Engineer: A glycine, with no side chain at all, sits in the middle of a helical site on our target, a pyrophosphatase from Actinomycetes.

The target sequence is: MEIAAAQREIETISRVYGRLFDVERTDDWLVLKLHEEVGELTQAFLNRSGRTRDRGLSAGEADDAVRAELADVLAHVLLLAERFGVDLDAALEDKWFQYRHLITDADRTDGPAA

The starting design, a 75-residue minibinder, is: MSVIKMLARVIYRHIEVVEDTEDVPIGRFLIGLIDAYAEVLRKLASKTTSKSDLKAARKVLKSIEELKEDFDRNN

In silico complex, binder last:
Amino acid sequence: MEIAAAQREIETISRVYGRLFDVERTDDWLVLKLHEEVGELTQAFLNRSGRTRDRGLSAGEADDAVRAELADVLAHVLLLAERFGVDLDAALEDKWFQYRHLITDADRTDGPAA
Amino acid sequence: MSVIKMLARVIYRHIEVVEDTEDVPIGRFLIGLIDAYAEVLRKLASKTTSKSDLKAARKVLKSIEELKEDFDRNN
């Protein structure tokens, strides 16, 4: 799924959720909700790495928790991008992908597949 | 939900993370982050006339002080 398509789908789902659960999705709420989700991700990360009190989670369940919180963080970034009319493909090109020319063939073969 | 109450909710989330972690350097870093949130909260509380928001702000600020005392005692 492309970033723009995911952004539209997440916005639609969030609006349905807001209606069903009477949530006022203001700019301030969305920004602060992202901060909350980062806290949840931090907690899941610490638990996955064995740095929390024992919560009775298997390794698989700890991995699932990190995956879920990463999805929540990304969804809220996409909600903010939709709210502020941000073209994320253009923003990523400007801030990150313009540096593609610095990548060498060696950089592409040193990963896990090598 | 008001900005004050939402910020208090963010702070409580991070308090829980500090209370749950056994990693002292990360716990100390997160307390620093909580202090940054608290600074914004105090500025907002100084400008509101909402008694409900003031009560929420005072409650979370007390929870921060209790967290810091407990963290220092145990680390």

How do they fit together?

Analyst: The binder's first helix runs along the target from D28 past that glycine, G39, to Q43. The helix end and following loop meet the target's loop around R51, while the second helix touches the target's H35 and L46. All structures here are computed, and binding changes come from a model's rating of each interface rather than from measurement.

Engineer: Each step swaps binder residues in the baseline, the best design so far. What does R13K do?

Analyst: Computed binding goes up, so it joins the baseline. Like arginine, the lysine lies against the target's E36, G39 and E40 and hydrogen-bonds to Q43, although the salt bridge to E40 is absent here. A slimmer positive side chain may suit this acidic patch, but the contacts don't establish why.

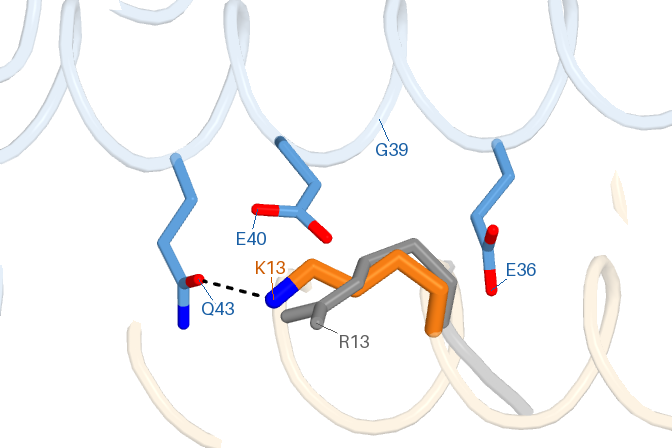
R13K beside target E36, G39, E40 and Q43, with the old side chain gray, the new one orange and target residues blue. In every panel, a dashed line is a polar contact in that particular model; the discussion ignores those that don't recur across predictions.

Engineer: And V3M with E19D?

Analyst: The pair is predicted to impair binding severely. Position 3 still meets the target's D28, and the backbone at 19 still bonds to its R53. Binder R9 stops resting against target E36, but neither swap can be singled out.

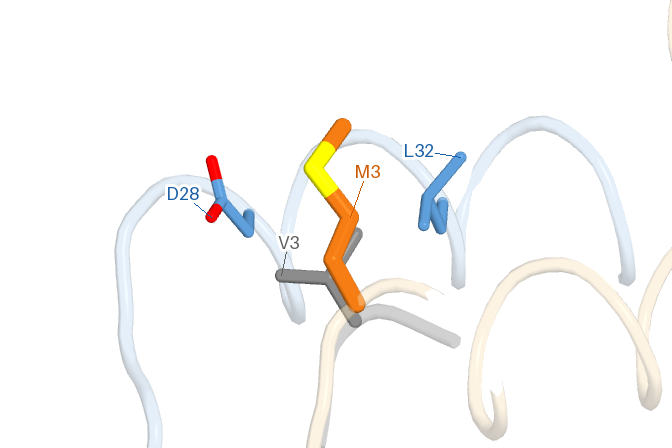
V3M with target D28 and L32.

Engineer: What about E16A, in the first helix?

Analyst: Predicted affinity decreases. Both glutamate and alanine only graze the target's Q43, so the cause may be indirect: binder R9 again loses its packing with target E36.

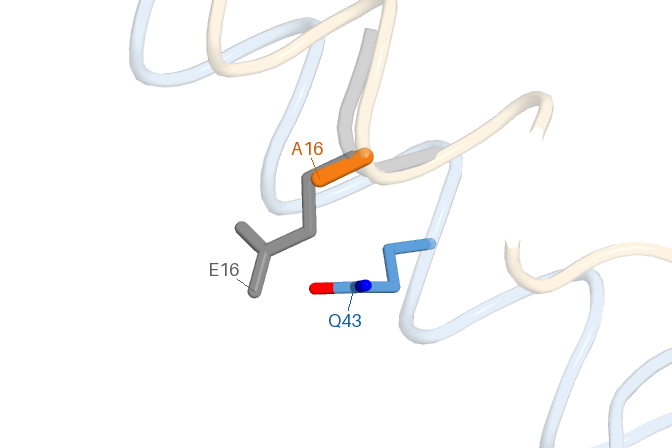
E16A with target Q43.

Engineer: How do V10S and H14Q fare together?

Analyst: They make a far poorer predicted binder. V10 lies against the target's L32 and H35, and H14 covers G39, but the variant has no reliable modelled placement. Losing nonpolar surface mid-helix could be responsible, though the swaps aren't tested separately.

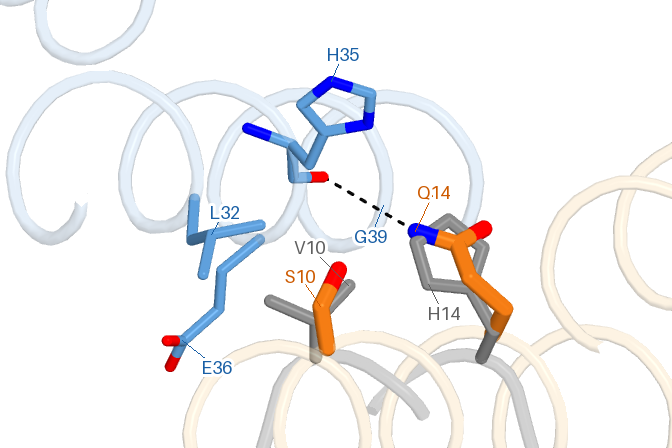
V10S and H14Q with target L32, H35, E36 and G39.

Engineer: Then H14L with Y37L?

Analyst: Computed binding goes down sharply. Leucine at 14 hardly reaches the target's G39. On the second helix, Y37 packs and hydrogen-bonds with target H35, whereas leucine holds no lasting contact. Either lost ring could matter.

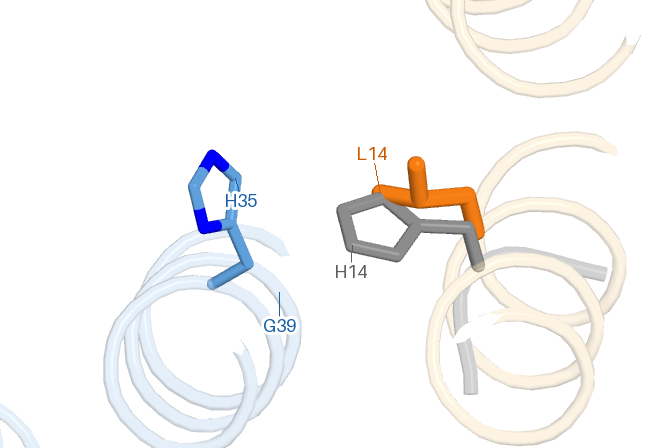
H14L with target H35 and G39.

Engineer: What happens with K13H?

Analyst: Predicted affinity decreases steeply, and the model cannot dock the variant with confidence. Histidine is shorter and mostly neutral, so it probably cannot replace lysine's reach and charge beside the target's E36, E40 and Q43.

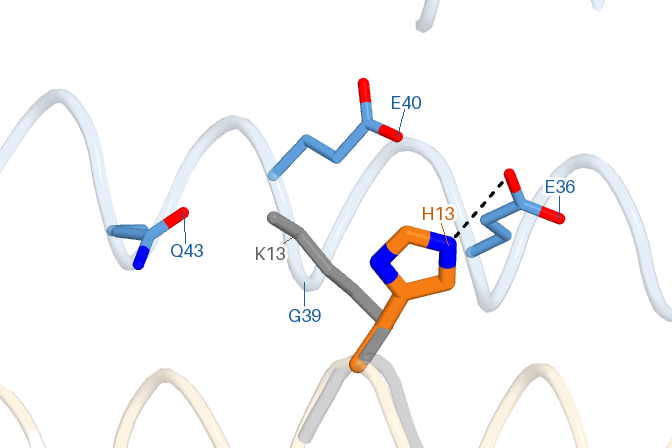
K13H with target E36, G39, E40 and Q43.

Engineer: And V17L?

Analyst: It is a much poorer predicted binder. Valine rests on the target's Q43, while leucine also reaches G39 and T42. Binder D20 gains polar contacts, but binder H14, R9 and D20 lose their packing on target G39, E36 and T52, respectively. The extra bulk seems to unseat its neighbors.

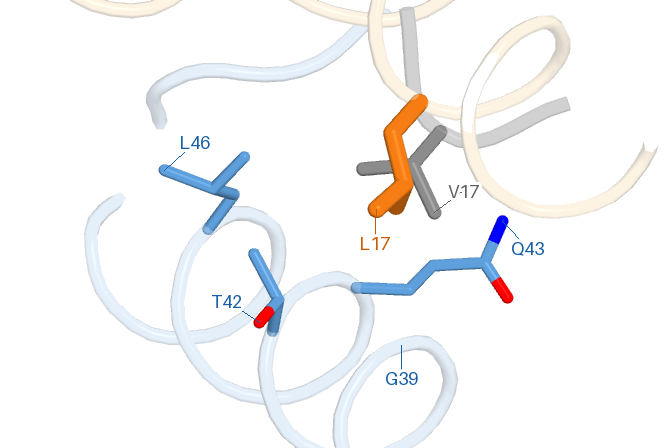
V17L with target G39, T42, Q43 and L46.

Engineer: How about M6Y?

Analyst: That is predicted to impair binding. Methionine spans the target's W29, L32 and K33, and tyrosine lets go of K33. A flexible chain may follow this surface better than a rigid ring.

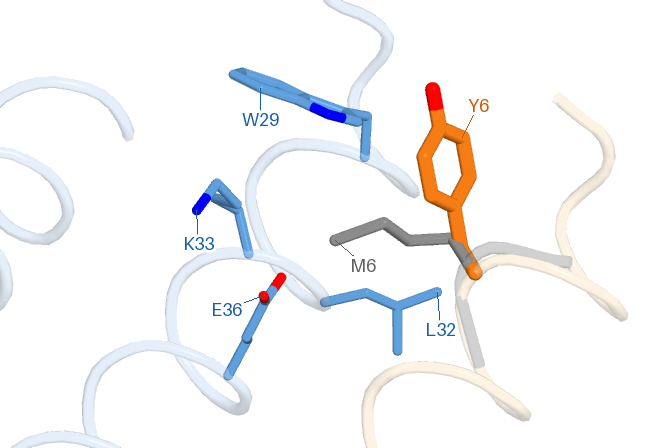
M6Y with target W29, L32, K33 and E36.

Engineer: In the binder's loop, what do E22M and D23E do?

Analyst: Computed binding goes down. M22 keeps the backbone hydrogen bond to the target's R51 and adds packing there, but E23 lacks aspartate's salt bridge to that arginine. The missing bridge is a plausible cause, though the swaps come together.

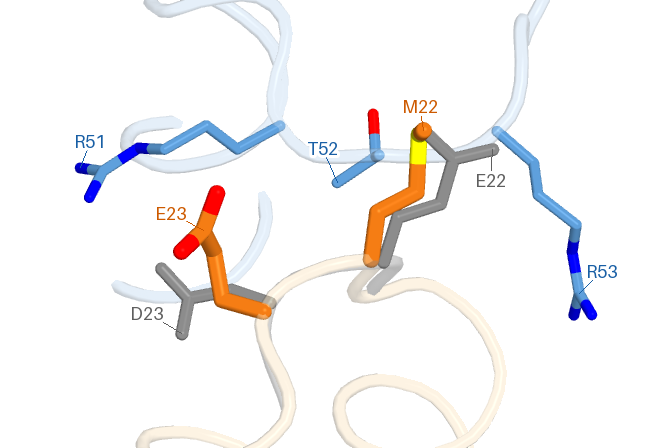
E22M and D23E with target R51, T52 and R53.

Engineer: And E22Y alone?

Analyst: Predicted affinity is about level, so the baseline stands. Tyrosine keeps the backbone bond to target R51 and extends its packing from T52 to R51 and R53. Touching more of this loop is apparently not enough.

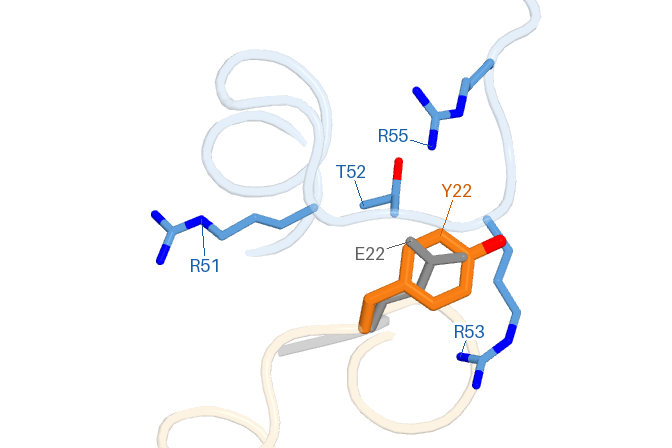
E22Y with target R51, T52, R53 and R55.

Engineer: What of V3L with E19R?

Analyst: The result is a poorer predicted binder. Leucine adds the target's L32 to valine's contact with D28, and position 19 keeps its backbone bond to target R53. Binder R9 slips off target E36, so a larger residue at 3 might shift the helix, but the pair leaves that uncertain.

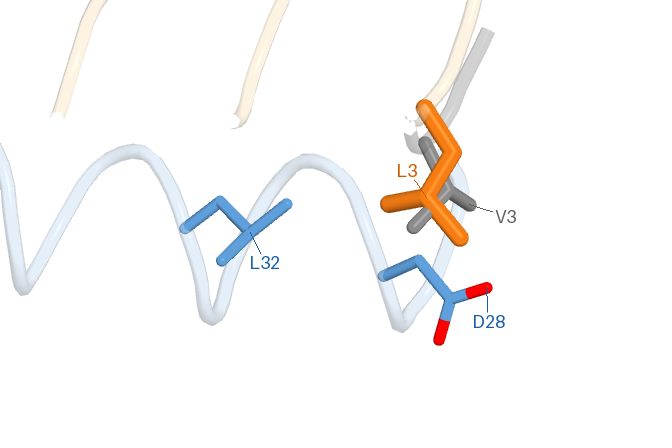
V3L with target D28 and L32.

Engineer: On the second helix, what does L30N do?

Analyst: Computed binding goes down a long way. Either residue merely brushes the target's T42, yet binder H14 and V17 lose their hold on target G39 and Q43. Leucine probably supports the first helix through nonpolar packing that asparagine cannot supply.

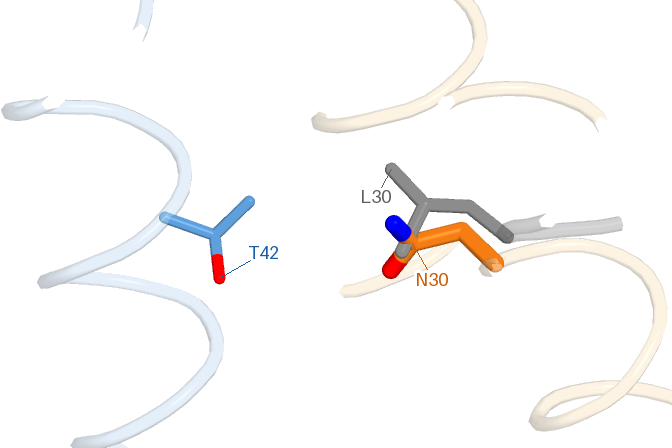
L30N with target T42.

Engineer: How does E19R do with E22I?

Analyst: Predicted affinity increases, and both swaps enter the baseline. The backbone bonds to target R53 and R51 persist, while position 22 shifts its packing from T52 to R51. Isoleucine may suit the nonpolar stem of that arginine, but neither swap appears alone, so the credit belongs to the pair.

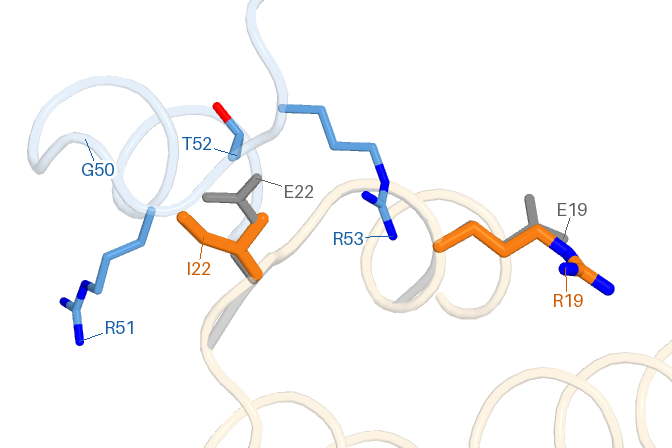
E22I and E19R with target G50, R51, T52 and R53.

Engineer: Next, M1R with M6K?

Analyst: Together they are predicted to impair binding. R1 settles against the target's E24, which methionine only skims. K6 keeps methionine's contacts and forms a salt bridge with target E36, but brings positive charge close to target K33. That repulsion may outweigh the bridge, though R1 could also contribute.

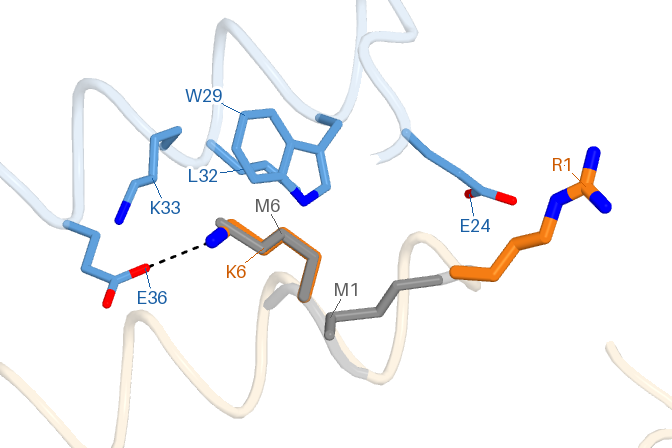
M6K and M1R with target E24, W29, L32, K33 and E36.

Engineer: What about H14W?

Analyst: Computed binding goes up, and the baseline takes this swap. Histidine covers only the target's G39, whereas tryptophan spreads across V38, G39 and T42. Glycine leaves a hollow on the helix surface, which the broad ring probably fills more completely.

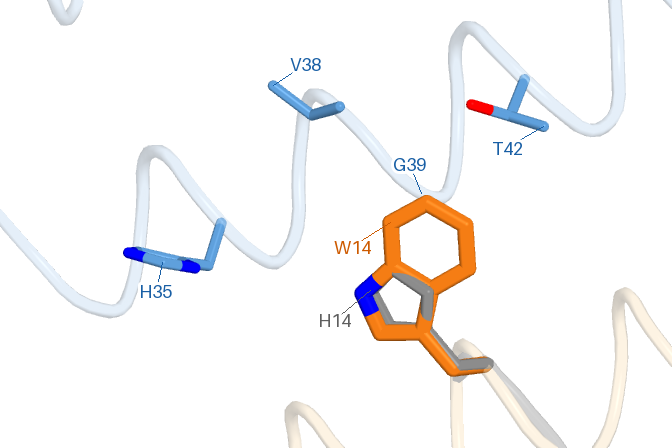
H14W with target H35, V38, G39 and T42.

Engineer: And T21V with D23T?

Analyst: Predicted affinity decreases. Valine lacks the hydroxyl with which T21 can bond to the backbone of target R51, and threonine at 23 gives up the salt bridge to the same arginine. Both now make only glancing contact, and either polar loss could explain the drop.

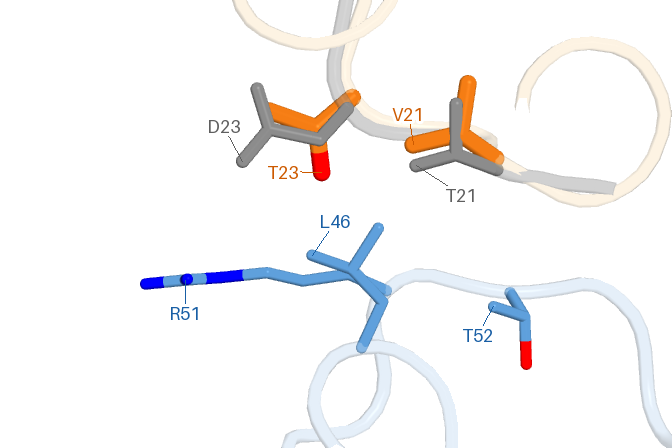
T21V and D23T with target L46, R51 and T52.

Engineer: What does L7E do?

Analyst: It gives a poorer predicted binder. Both residues only just reach the target's L32, so the contacts don't explain it. A charge may be unwelcome beside that nonpolar patch, or may disturb the binder's own packing.

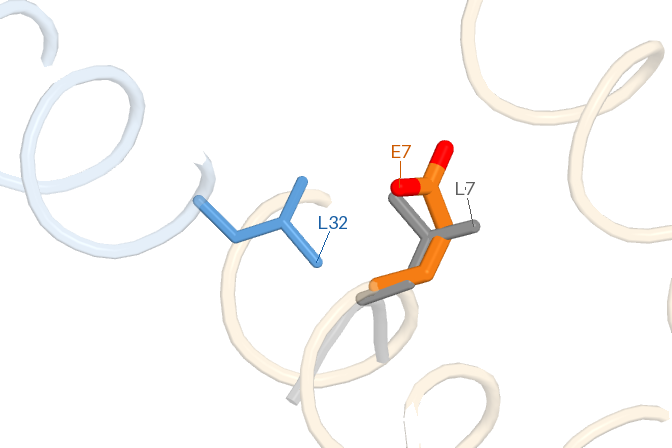
L7E with target L32.

Engineer: How about R9N?

Analyst: Computed binding is essentially unchanged, and the baseline keeps R9. Asparagine gives up the salt bridge with the target's E36 but also removes a positive charge near its K33, and those effects may cancel. Binder M6 meanwhile trades target K33 for D28.

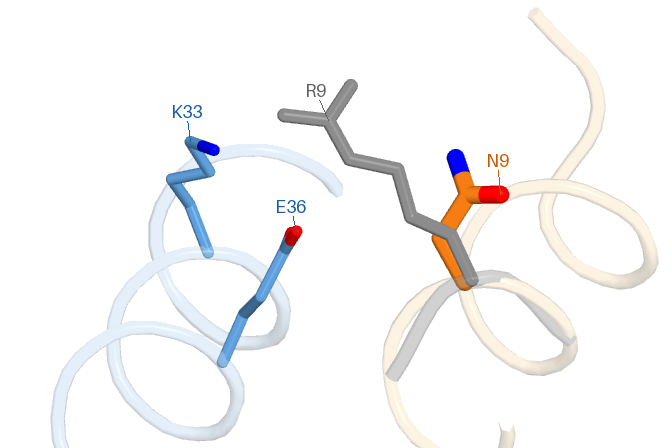
R9N with target K33 and E36.

Engineer: And V10M?

Analyst: It is predicted to impair binding. Methionine keeps the target's H35 but exchanges L32 for E36. Binder W14 and V17 gain contacts, yet M6 loses target L32 and K33, and R9 stops packing against E36. The longer chain appears to crowd a spot that fits valine.

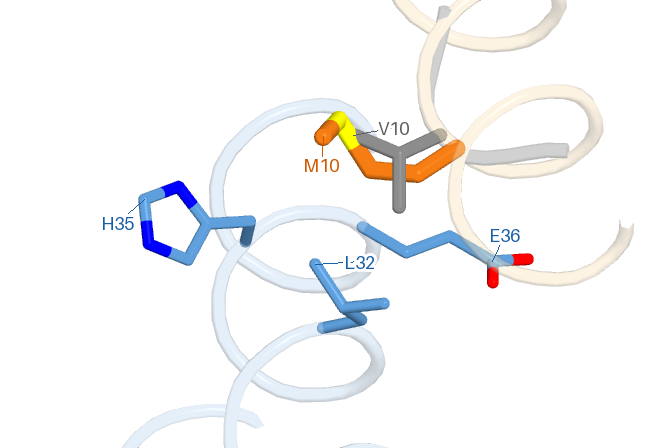
V10M with target L32, H35 and E36.

Engineer: Which design comes out best overall?

Analyst: The one carrying R13K, H14W, E19R and E22I. It is a far better predicted binder than the start, with a confidently modelled interface in which K13 does form a salt bridge to the target's E40.

Its sequence is: MSVIKMLARVIYKWIEVVRDTIDVPIGRFLIGLIDAYAEVLRKLASKTTSKSDLKAARKVLKSIEELKEDFDRNN

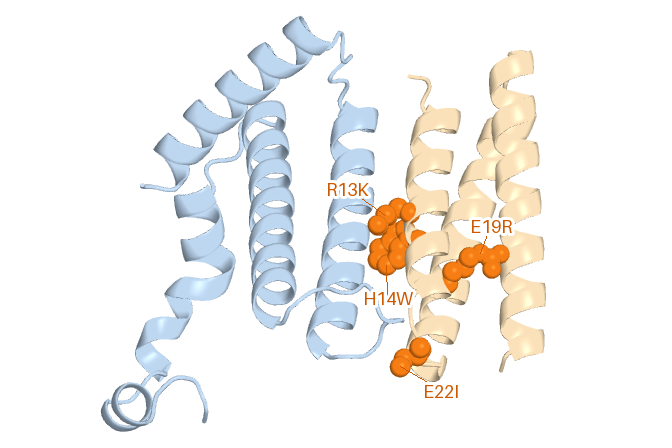
The final complex, with the target pale blue, the binder pale orange and side chains that differ from the start as orange spheres.

Engineer: So what does this target want from a binder?

Analyst: Along the first helix, the predictions favor flexible methionine at 6 against the target's W29, L32 and K33, and compact valines at 10 and 17. They favor lysine at 13 beside the target's E36 and E40, and broad tryptophan at 14 over its G39. The leucines at 7 and 30 are worth keeping despite little direct contact, as is probably Y37 against target H35.

At the target's arginine-rich loop, the best predicted design keeps its backbone hydrogen bonds, with D20 pairing with target R55, and T21 and D23 holding target R51. R19 and I22 are favored as a pair, while positions 9 and 22 tolerate some variation.

The predictions argue against longer side chains at 10 and 17, tyrosine at 6, histidine at 13 and polar replacements for those leucines. Less certainly, they discourage extra bulk at 3, positive charge at 6, trimming E16 and giving up the polar contacts with target R51. Added contacts mean little when they displace the ones around them.